Q: What are we starting from?

A: The target is a substrate-binding domain-containing protein from Victivallis, possibly just one domain of it: MKKLRNMRKSDLIYDRLADRISMMADGDPFPSVRELMTEFEASQFSVLPAVKKLQKQGFLKSYIGRGSFVCRRARERQAKLVLLTSDWPSYGNAEFDRLFLAEAGRRNHRVRVVHYPFASDVYSMLDEIRGADAILLEPLRIDSFTAEQLRSILQAPAPVIVCRAEIPINGIRYVAGNAMMAGSVTANYLHSMGHRRIGILWTEPHNRTMRDLVDGFRTYARFNGLETELLDCATEYGENALDNTRAFLHRYLAEVPVLPFSALFVVSDETAVAALDALETEGIRVPQELSVIGQGMIDIPGRYRGRLTSVGHPLETIVSRALEIIDTLQKGDFQKETQIKIDPVVFEGATVKPFSEIPVVQH

The starting design is a 73-residue minibinder: MDDDNLESIIRVKVKQFLFFASHDGDDDDAEAILEWLIEYVIEYYSAYNGEPVSDEEEEKLKRLVRERWKELQ

A model of the two together, with the target as the first chain:
């Protein structure tokens, strides 16, 4: 068979040598270039590029006068990953994707990004994704799941890891933030700063994650005697949450000349930035006249970047835990934890201040 | 790298980030958003190819993203 070209022959040799190394132990001796030329009935021009590629990738170490040796301990086999993410605009998805791409690259993995249409049933697309060692899925609609959708995840051609959403069904792998805890941590933070009356600005579609977030907040508030007011922007999937948030606040502030709360909890950082913009336009100083806290710890470019106080889940941790699941799958090792909820943390920006009611004492 | 794949990703991301820029309503915010988008594309190029992006490749990607940003406005 003479149909192989030199470039394709070296690629074929590389693939076979990589497979062989995957079956060998760290430190095992590896054949010389001369021995490989004999084995593959190939010239140095076909064999040497394959060996050099393996050496550059850290799978082989060569010593003058001693030969080559397999190096498995410091490097894993390169995984081919698909990141399946929505075409809907989202800073949260975009930041997760960028951090995932960077970390996967550091781990010597290759990533193909696939966008799914906002209105599509992404779960029906899983069967069409081929040539992946794992699929990272960022679902958009997470209210409920049909048996067929769950079956599609479980029967996908490659293991599926659901990212930034919880699907608590046996056999499904996910890494997500603990939304209930994020709600209670947010309420506790504002309470510790002396705030007793808090508006909750619900700026995103009502879904399970948002309900958990608000429920966690309200549960803490109920037990600690905090007063809350729910301000529901009534945003539906497919609507512009930023515009809806601005419009809602302009209407609300026109009807309520004196705010009945000292802090505003906005359920997403993206819409918290829109809220800050609307409040500034209406002449309300943040944090001096109203404290504002968001949710997500999302890196949002623009004039409020780094200023928004927010409770959220470190995206680097979600990325790291997802890649740990993938690395364990590749080794064939036992998976200890595949349904992972990350604890929230507080990012202190500049949009929340302690509440003060110190009376002016006349002298 | 498959030029068609890179082009497809850039066009989707440019549309997404133009959505943000048009709704934030501030020219300074729009440039910051564009700079954020450029960083995304550089990371994707590196992860797709499995190797770091050279300075020359980085400048080529920046120019390409800025061209698509202007084209799709």
């Amino acid at each position: 068979m003479k149909k192989l070209r030199n470039m394709r022959k070296s690629d074929l040799i590389y693939d076979r040598l990589a497979d062989r190394i995957s079956m060998m132990a760290d430190g095992d001796p590896f054949p010389s270039v001369r021995e490989l030329m004999t084995e593959f009935e190939a010239s140095q021009f076909s064999v040497l590029p394959a060996v050099k590629k393996l050496q550059k990738q850290g799978f082989l170490k060569s010593y003058i006068g001693r030969g080559s040796f397999v190096c498995r301990r410091a490097r894993e086999r390169q995984a081919k990953l698909v990141l399946l993410t929505s075409d809907w605009p989202s800073y949260g998805n975009a930041e997760f994707d960028r951090l995932f791409l960077a970390e996967a690259g550091r781990r010597n993995h290759r990533v193909r990004v696939v966008h799914y249409p906002f209105a599509s049933d992404v779960y029906s697309m899983l069967d069409e994704i081929r040539g992946a060692d794992a699929i990272l899925l960022e679902p958009l609609r997470i209210d409920s799941f049909t048996a067929e959708q769950l079956r599609s995840i479980l029967q996908a051609p490659a293991p599926v890891i659901v990212c930034r959403a919880e699907i608590p069904i046996n056999g499904i792998r996910y890494v997500a933030g603990n939304a209930m805890m994020a709600g209670s941590v947010t309420a506790n933070y504002l309470h510790s700063m002396g705030h007793r009356r808090i508006g909750i600005l619900w700026t995103e579609p009502h879904n399970r994650t948002m309900r958990d977030l608000v429920d966690g907040f309200r549960t803490y508030a109920r037990f600690n005697g905090l007063e809350t007011e729910l301000l529901d922007c009534a945003t539906e999937y497919g609507e512009n949450a930023l515009d809806n948030t601005r419009a809602f606040l302009h209407r609300y502030l026109a009807e309520v000349p004196v705010l009945p709360f000292s802090a505003l909890f906005v359920v997403s950082d993206e819409t918290a930035v829109a809220a800050l913009d609307a409040l500034e336009t209406e002449g309300i100083r943040v944090p001096q006249e109203l404290s504002v806290i968001g949710q997500g710890m999302i890196d949002i470019p623009g004039r409020y970047r780094g200023r928004l106080t927010s409770v959220g889940h470190p995206l680097e941790t979600i990325v790291s835990r997802a890649l740990e699941i993938i690395d364990t799958l590749q080794k064939g090792d036992f998976q200890k934890e595949t349904q992972i909820k990350i604890d929230p943390v507080v990012f202190e920006g500049a949009t929340v201040k302690p509440f003060s009611e110190i009376p002016v004492v006349q002298h | 790298m498959d030029d068609d794949n890179l082009e497809s990703i850039i066009r989707v991301k440019v549309k997404q980030f133009l959505f943000f820029a048009s709704h934030d309503g501030d020219d300074d915010d729009a440039e910051a958003i564009l700079e954020w988008l450029i960083e995304y594309v550089i990371e994707y190029y590196s992860a797709y190819n499995g190797e770091p992006v050279s300075d020359e490749e980085e400048e080529k990607l920046k120019r390409l993203v800025r061209e698509r940003w202007k084209e799709l406005q």

All structures and outcomes here come from computational prediction, not from measurement.

Q: How does the binder sit?

A: Two helices make most of the contacts. The first runs from target strand residues V113 and H115 to the loop around P89. The second lies along the target helix bearing R98 and L101, ending at strand residues R110 to R112. Every residue we number above 73 is the target's.

Q: What about E39R/Y44K/N49D, all in the second helix? Y44 packs against target L101, R112 and V113, while E39 grazes R98 and N49 grazes R110.

A: This variant ranks far lower, with no reliable pose. Replacing an aromatic ring with a positive charge beside R112 is a plausible cause, but the edits can't be separated.

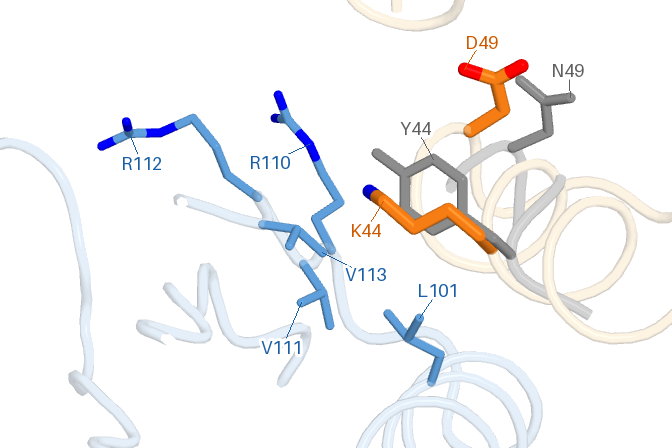
Y44K and N49D near target L101 and R110 to V113, with old side chains gray, new ones orange and target residues blue. The close-ups each come from a single predicted structure, whose polar contacts are dashed; some don't hold up in repeat predictions, and the text doesn't count them.

Q: And F20V/S22K in the first helix? F20 rests on target P89, S90, Y91 and E270, and S22 has no lasting contact.

A: It ranks lower. Valine keeps only P89 and Y91, and K22 finds no partner. Reduced packing may contribute, though the lysine could also matter.

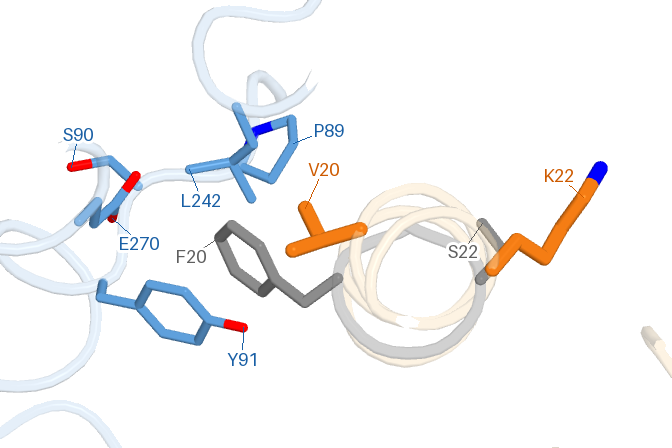
F20V and S22K with target P89, S90, Y91 and E270.

Q: How does F17W/D26Q/Y40V fare? F17 touches target A94, loop residue D26 forms a salt bridge with R303, and Y40 covers D97, R98 and L101.

A: Far lower than the baseline. W17 adds S90 and Y91, but the salt bridge disappears and V40 reaches only R98. Those losses probably outweigh the added packing.

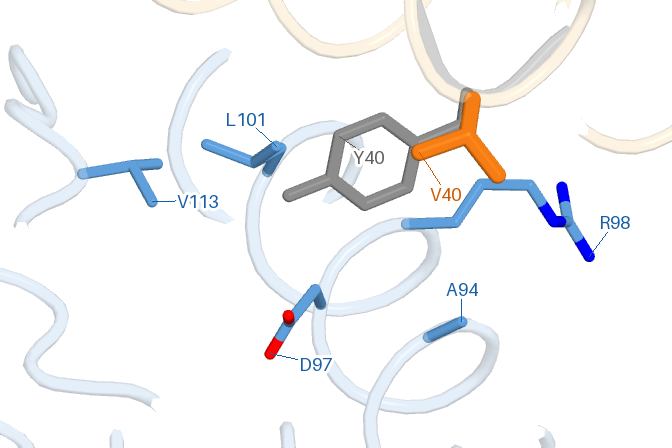
Y40V beside target D97, R98 and L101.

Q: F20L/H23F/Y40R changes F20 and Y40 again, along with H23, which hydrogen-bonds to target N240, D243 and R246. What happens?

A: The variant ranks far lower and the pose shifts. L20 lies on Y91, E270 and P301, and F23 on D277. R40 pairs with D299 but sits near the like-charged R305. Giving up so many original contacts at once likely unsettles the fit.

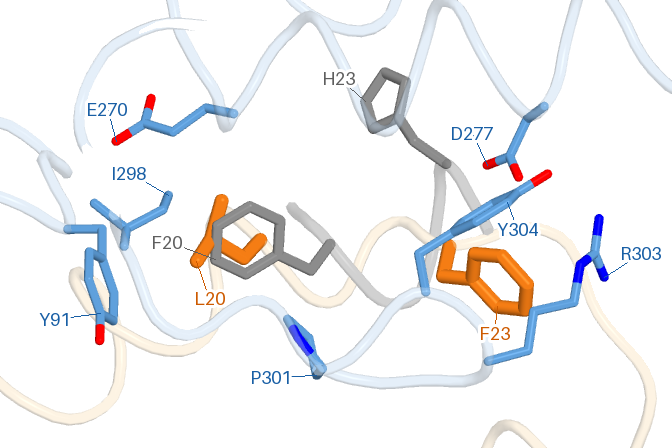
F20L and H23F near target Y91, E270, D277 and P301, with the old binder overlaid on the new pose.

Q: Y44F removes just the hydroxyl from the ring lying on target L101, R112 and V113. Does that matter?

A: Yes, it ranks lower. Phenylalanine keeps L101 and V113 but loses R112, and binder I9 leaves V113. Tyrosine's polar tip seems to suit this partly polar strand.

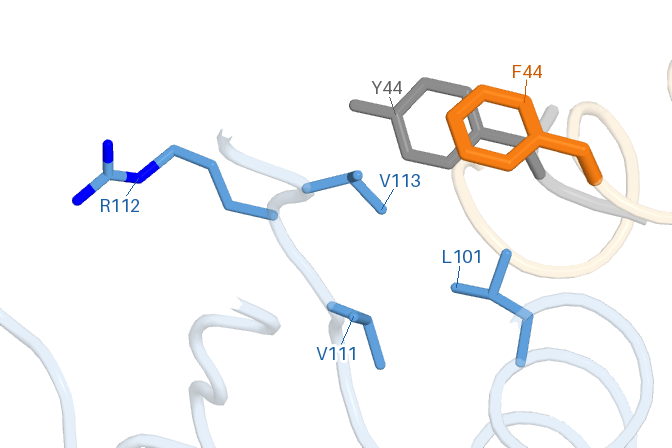
Y44F with target L101, R112 and V113.

Q: What of V12A/I33T? V12 sits against target H115, and I33, in the second helix, against P301.

A: Its rank is lower. A12 only brushes H115, and T33 trades P301 for a hydrogen bond to Y91. That bond apparently doesn't repay the lost nonpolar contact.

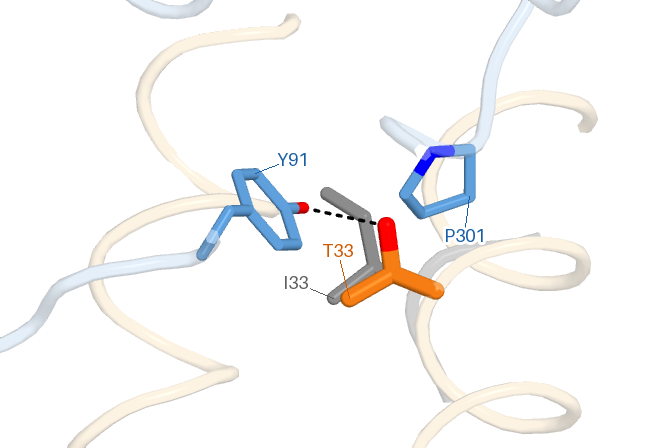
I33T with target Y91 and P301.

Q: And Q16L/A47Y? Q16 hydrogen-bonds to the target backbone at S86 and D87 and touches P89. A47 touches L101 and shares a backbone hydrogen bond with V111.

A: This ranks far lower, and no pose is trustworthy. Leucine can't make glutamine's side-chain hydrogen bonds, and tyrosine may be too bulky so near the strand. Either could be responsible.

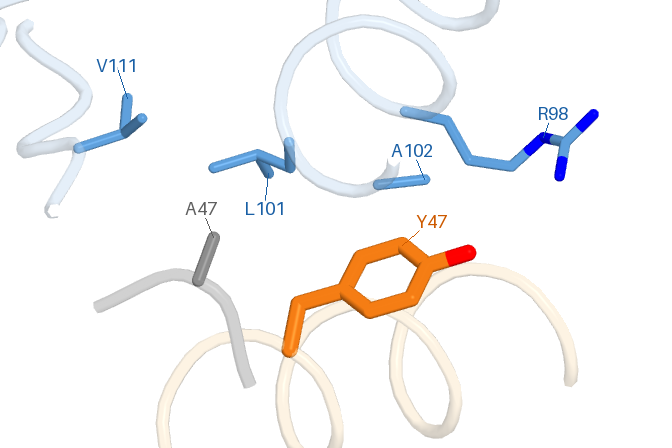
A47Y near target L101, A102 and V111.

Q: What does K13H/Y40E do? K13 forms a salt bridge with target D97 and a hydrogen bond to H115, while Y40 lies over D97, R98 and L101.

A: The ranking falls far below the baseline, with the placement uncertain. Removing a positive charge and adding a negative one near D97 probably works against the pairing.

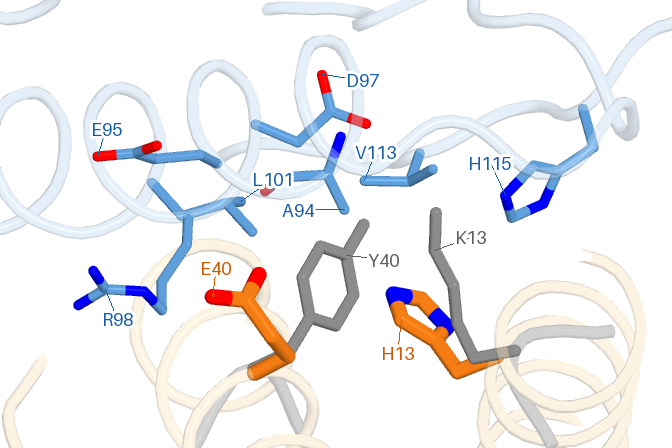
Y40E and K13H near target D97, R98, L101 and H115, with the variant overlaid on the earlier pose.

Q: How about K13N/Y48L/G50N? Besides K13 with its salt bridge, it changes Y48, which lies on target R112 and bonds to R110 through its backbone, and loop residue G50, which skims N108 and R110.

A: It ranks lower. N13 has no stable partner and L48 only grazes V111. N50 reaches G105, apparently too little to compensate.

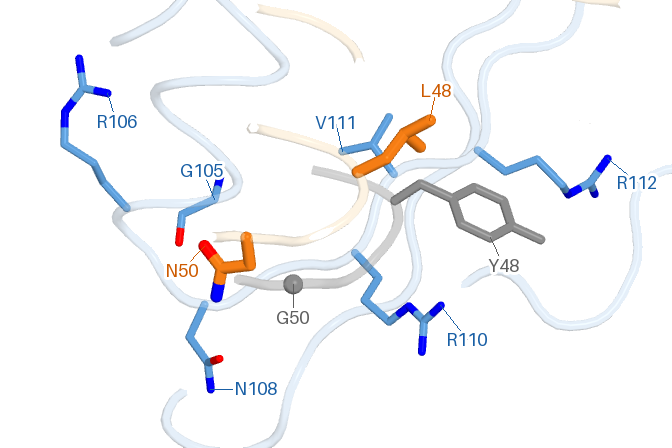
G50N and Y48L near target G105, R110, V111 and R112.

Q: And I33L/E43L? I33 touches target P301, and E43 lies against R98 and A102.

A: This ranks higher and becomes the baseline. L33 keeps P301, L43 rests on A102, and binder Y44 gains a hydrogen bond to the backbone of V113. Leucine may suit the nonpolar patch around A102 better than glutamate, though neither edit appears alone.

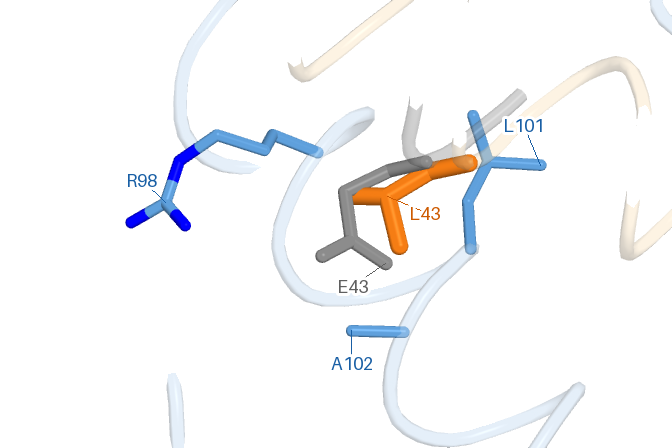
E43L with target R98, L101 and A102.

Q: Y48F removes the hydroxyl from the ring on target R112. What follows?

A: The rank is essentially unchanged, and the baseline keeps Y48. F48 still lies on R112, although the backbone bond to R110 goes. The ring seems to matter more than the hydroxyl here.

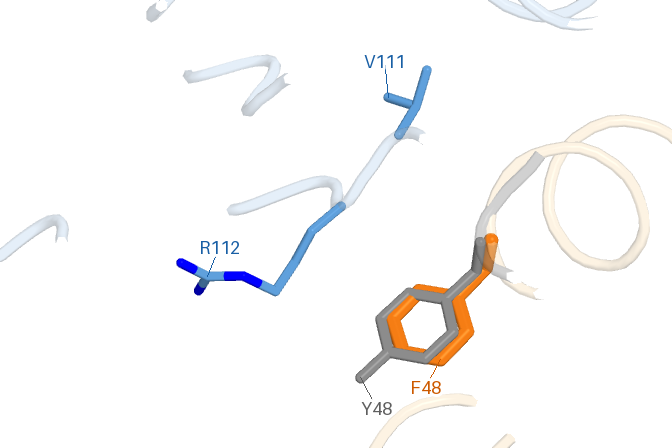
Y48F beside target V111 and R112.

Q: What about A47V? In this baseline, the alanine touches target V111 and shares a backbone hydrogen bond with it.

A: Valine ranks higher and is carried forward. It keeps that bond and packs against L101, G105, R110 and V111. Its two extra methyl groups probably fill a hollow between the target's helix and strand.

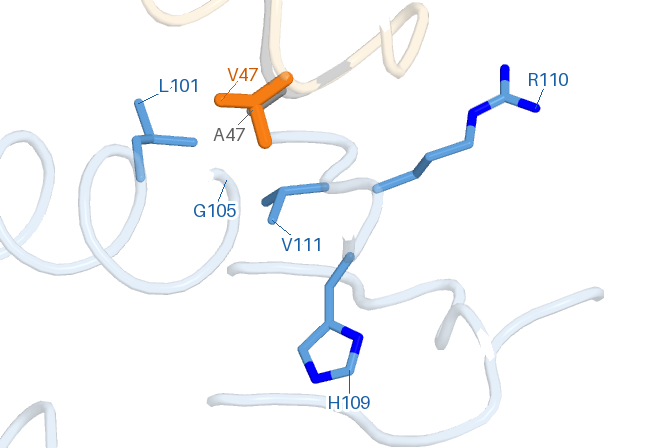
A47V with target L101, G105, R110 and V111.

Q: How does I9F/F17Y/A32E do? I9 contacts target V113, F17 contacts A94, and A32 has no regular partner.

A: It ranks higher, so all three edits join the baseline. F9 spans V113 and H115, Y17 only skims A94 and E95, and E32 stays free. Binder N5 and Q16 gain hydrogen bonds to the target backbone, while H23 loses those to N240 and R246. Broader coverage by F9 is a plausible reason, but it isn't isolated.

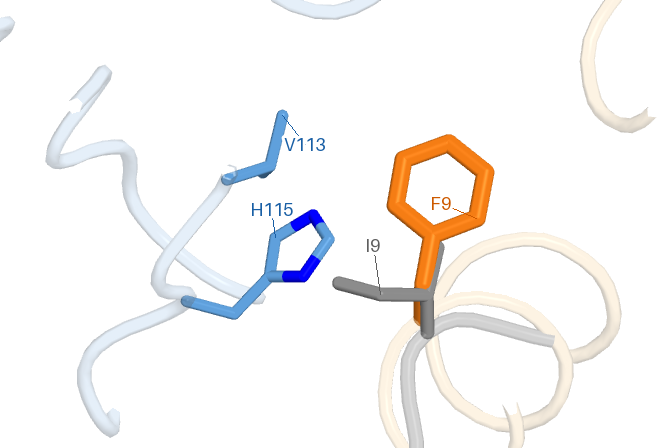
I9F with target V113 and H115.

Q: And S8D/F20V/Y40F? S8 has no consistent contact. F20 now covers target P89, S90, Y91 and A94, while Y40 lies on R98 and L101 and bonds to the backbone of A94 and R98.

A: It ranks about level, so the baseline stays. D8 hydrogen-bonds to H115, V20 moves to Y91, I300 and P301, and F40 packs on A94, D97, R98 and L101. Gains and losses may cancel, and the cost of F20V, if any, seems to depend on its context.

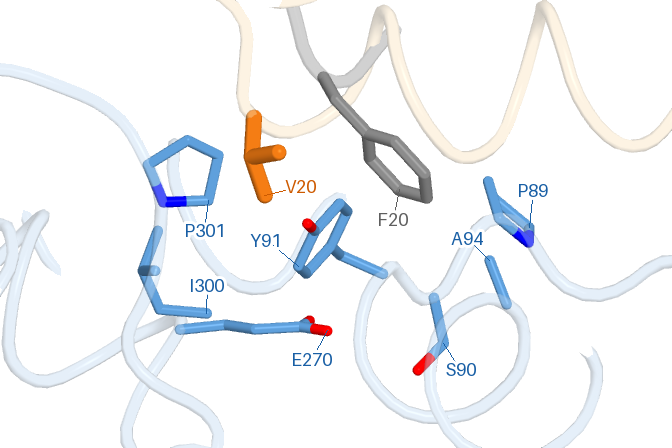
F20V near target P89, Y91, I300 and P301.

Q: Which design is best overall?

A: The one carrying I9F/F17Y/A32E/I33L/E43L/A47V, which ranks far higher than the start and has a confidently predicted interface: MDDDNLESFIRVKVKQYLFFASHDGDDDDAEELLEWLIEYVILYYSVYNGEPVSDEEEEKLKRLVRERWKELQ

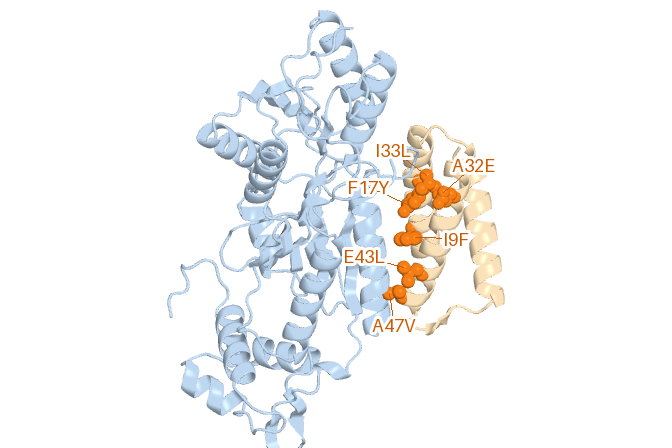
The final complex, with the target pale blue, the binder pale orange and side chains that differ from the start as orange spheres.

Q: What does this target want from a binder?

A: The predictions favor nonpolar packing around target L101 and the neighboring strand. The clearest evidence, from single edits, supports valine at binder position 47, tyrosine at 44, and either tyrosine or phenylalanine at 48.

Combined edits suggest leucine at 43 and 33, phenylalanine at 9, valine at 12 and an aromatic ring at 40. They also favor keeping K13 for target D97 and Q16 for the backbone from S86 to W88. F20 covers the P89 loop but can be replaced in some settings.

Changes to avoid, each seen only alongside others, are charged residues at 40 or 44, a small side chain at 40, a bulky ring at 47, and losing the polar contacts of K13 or Q16.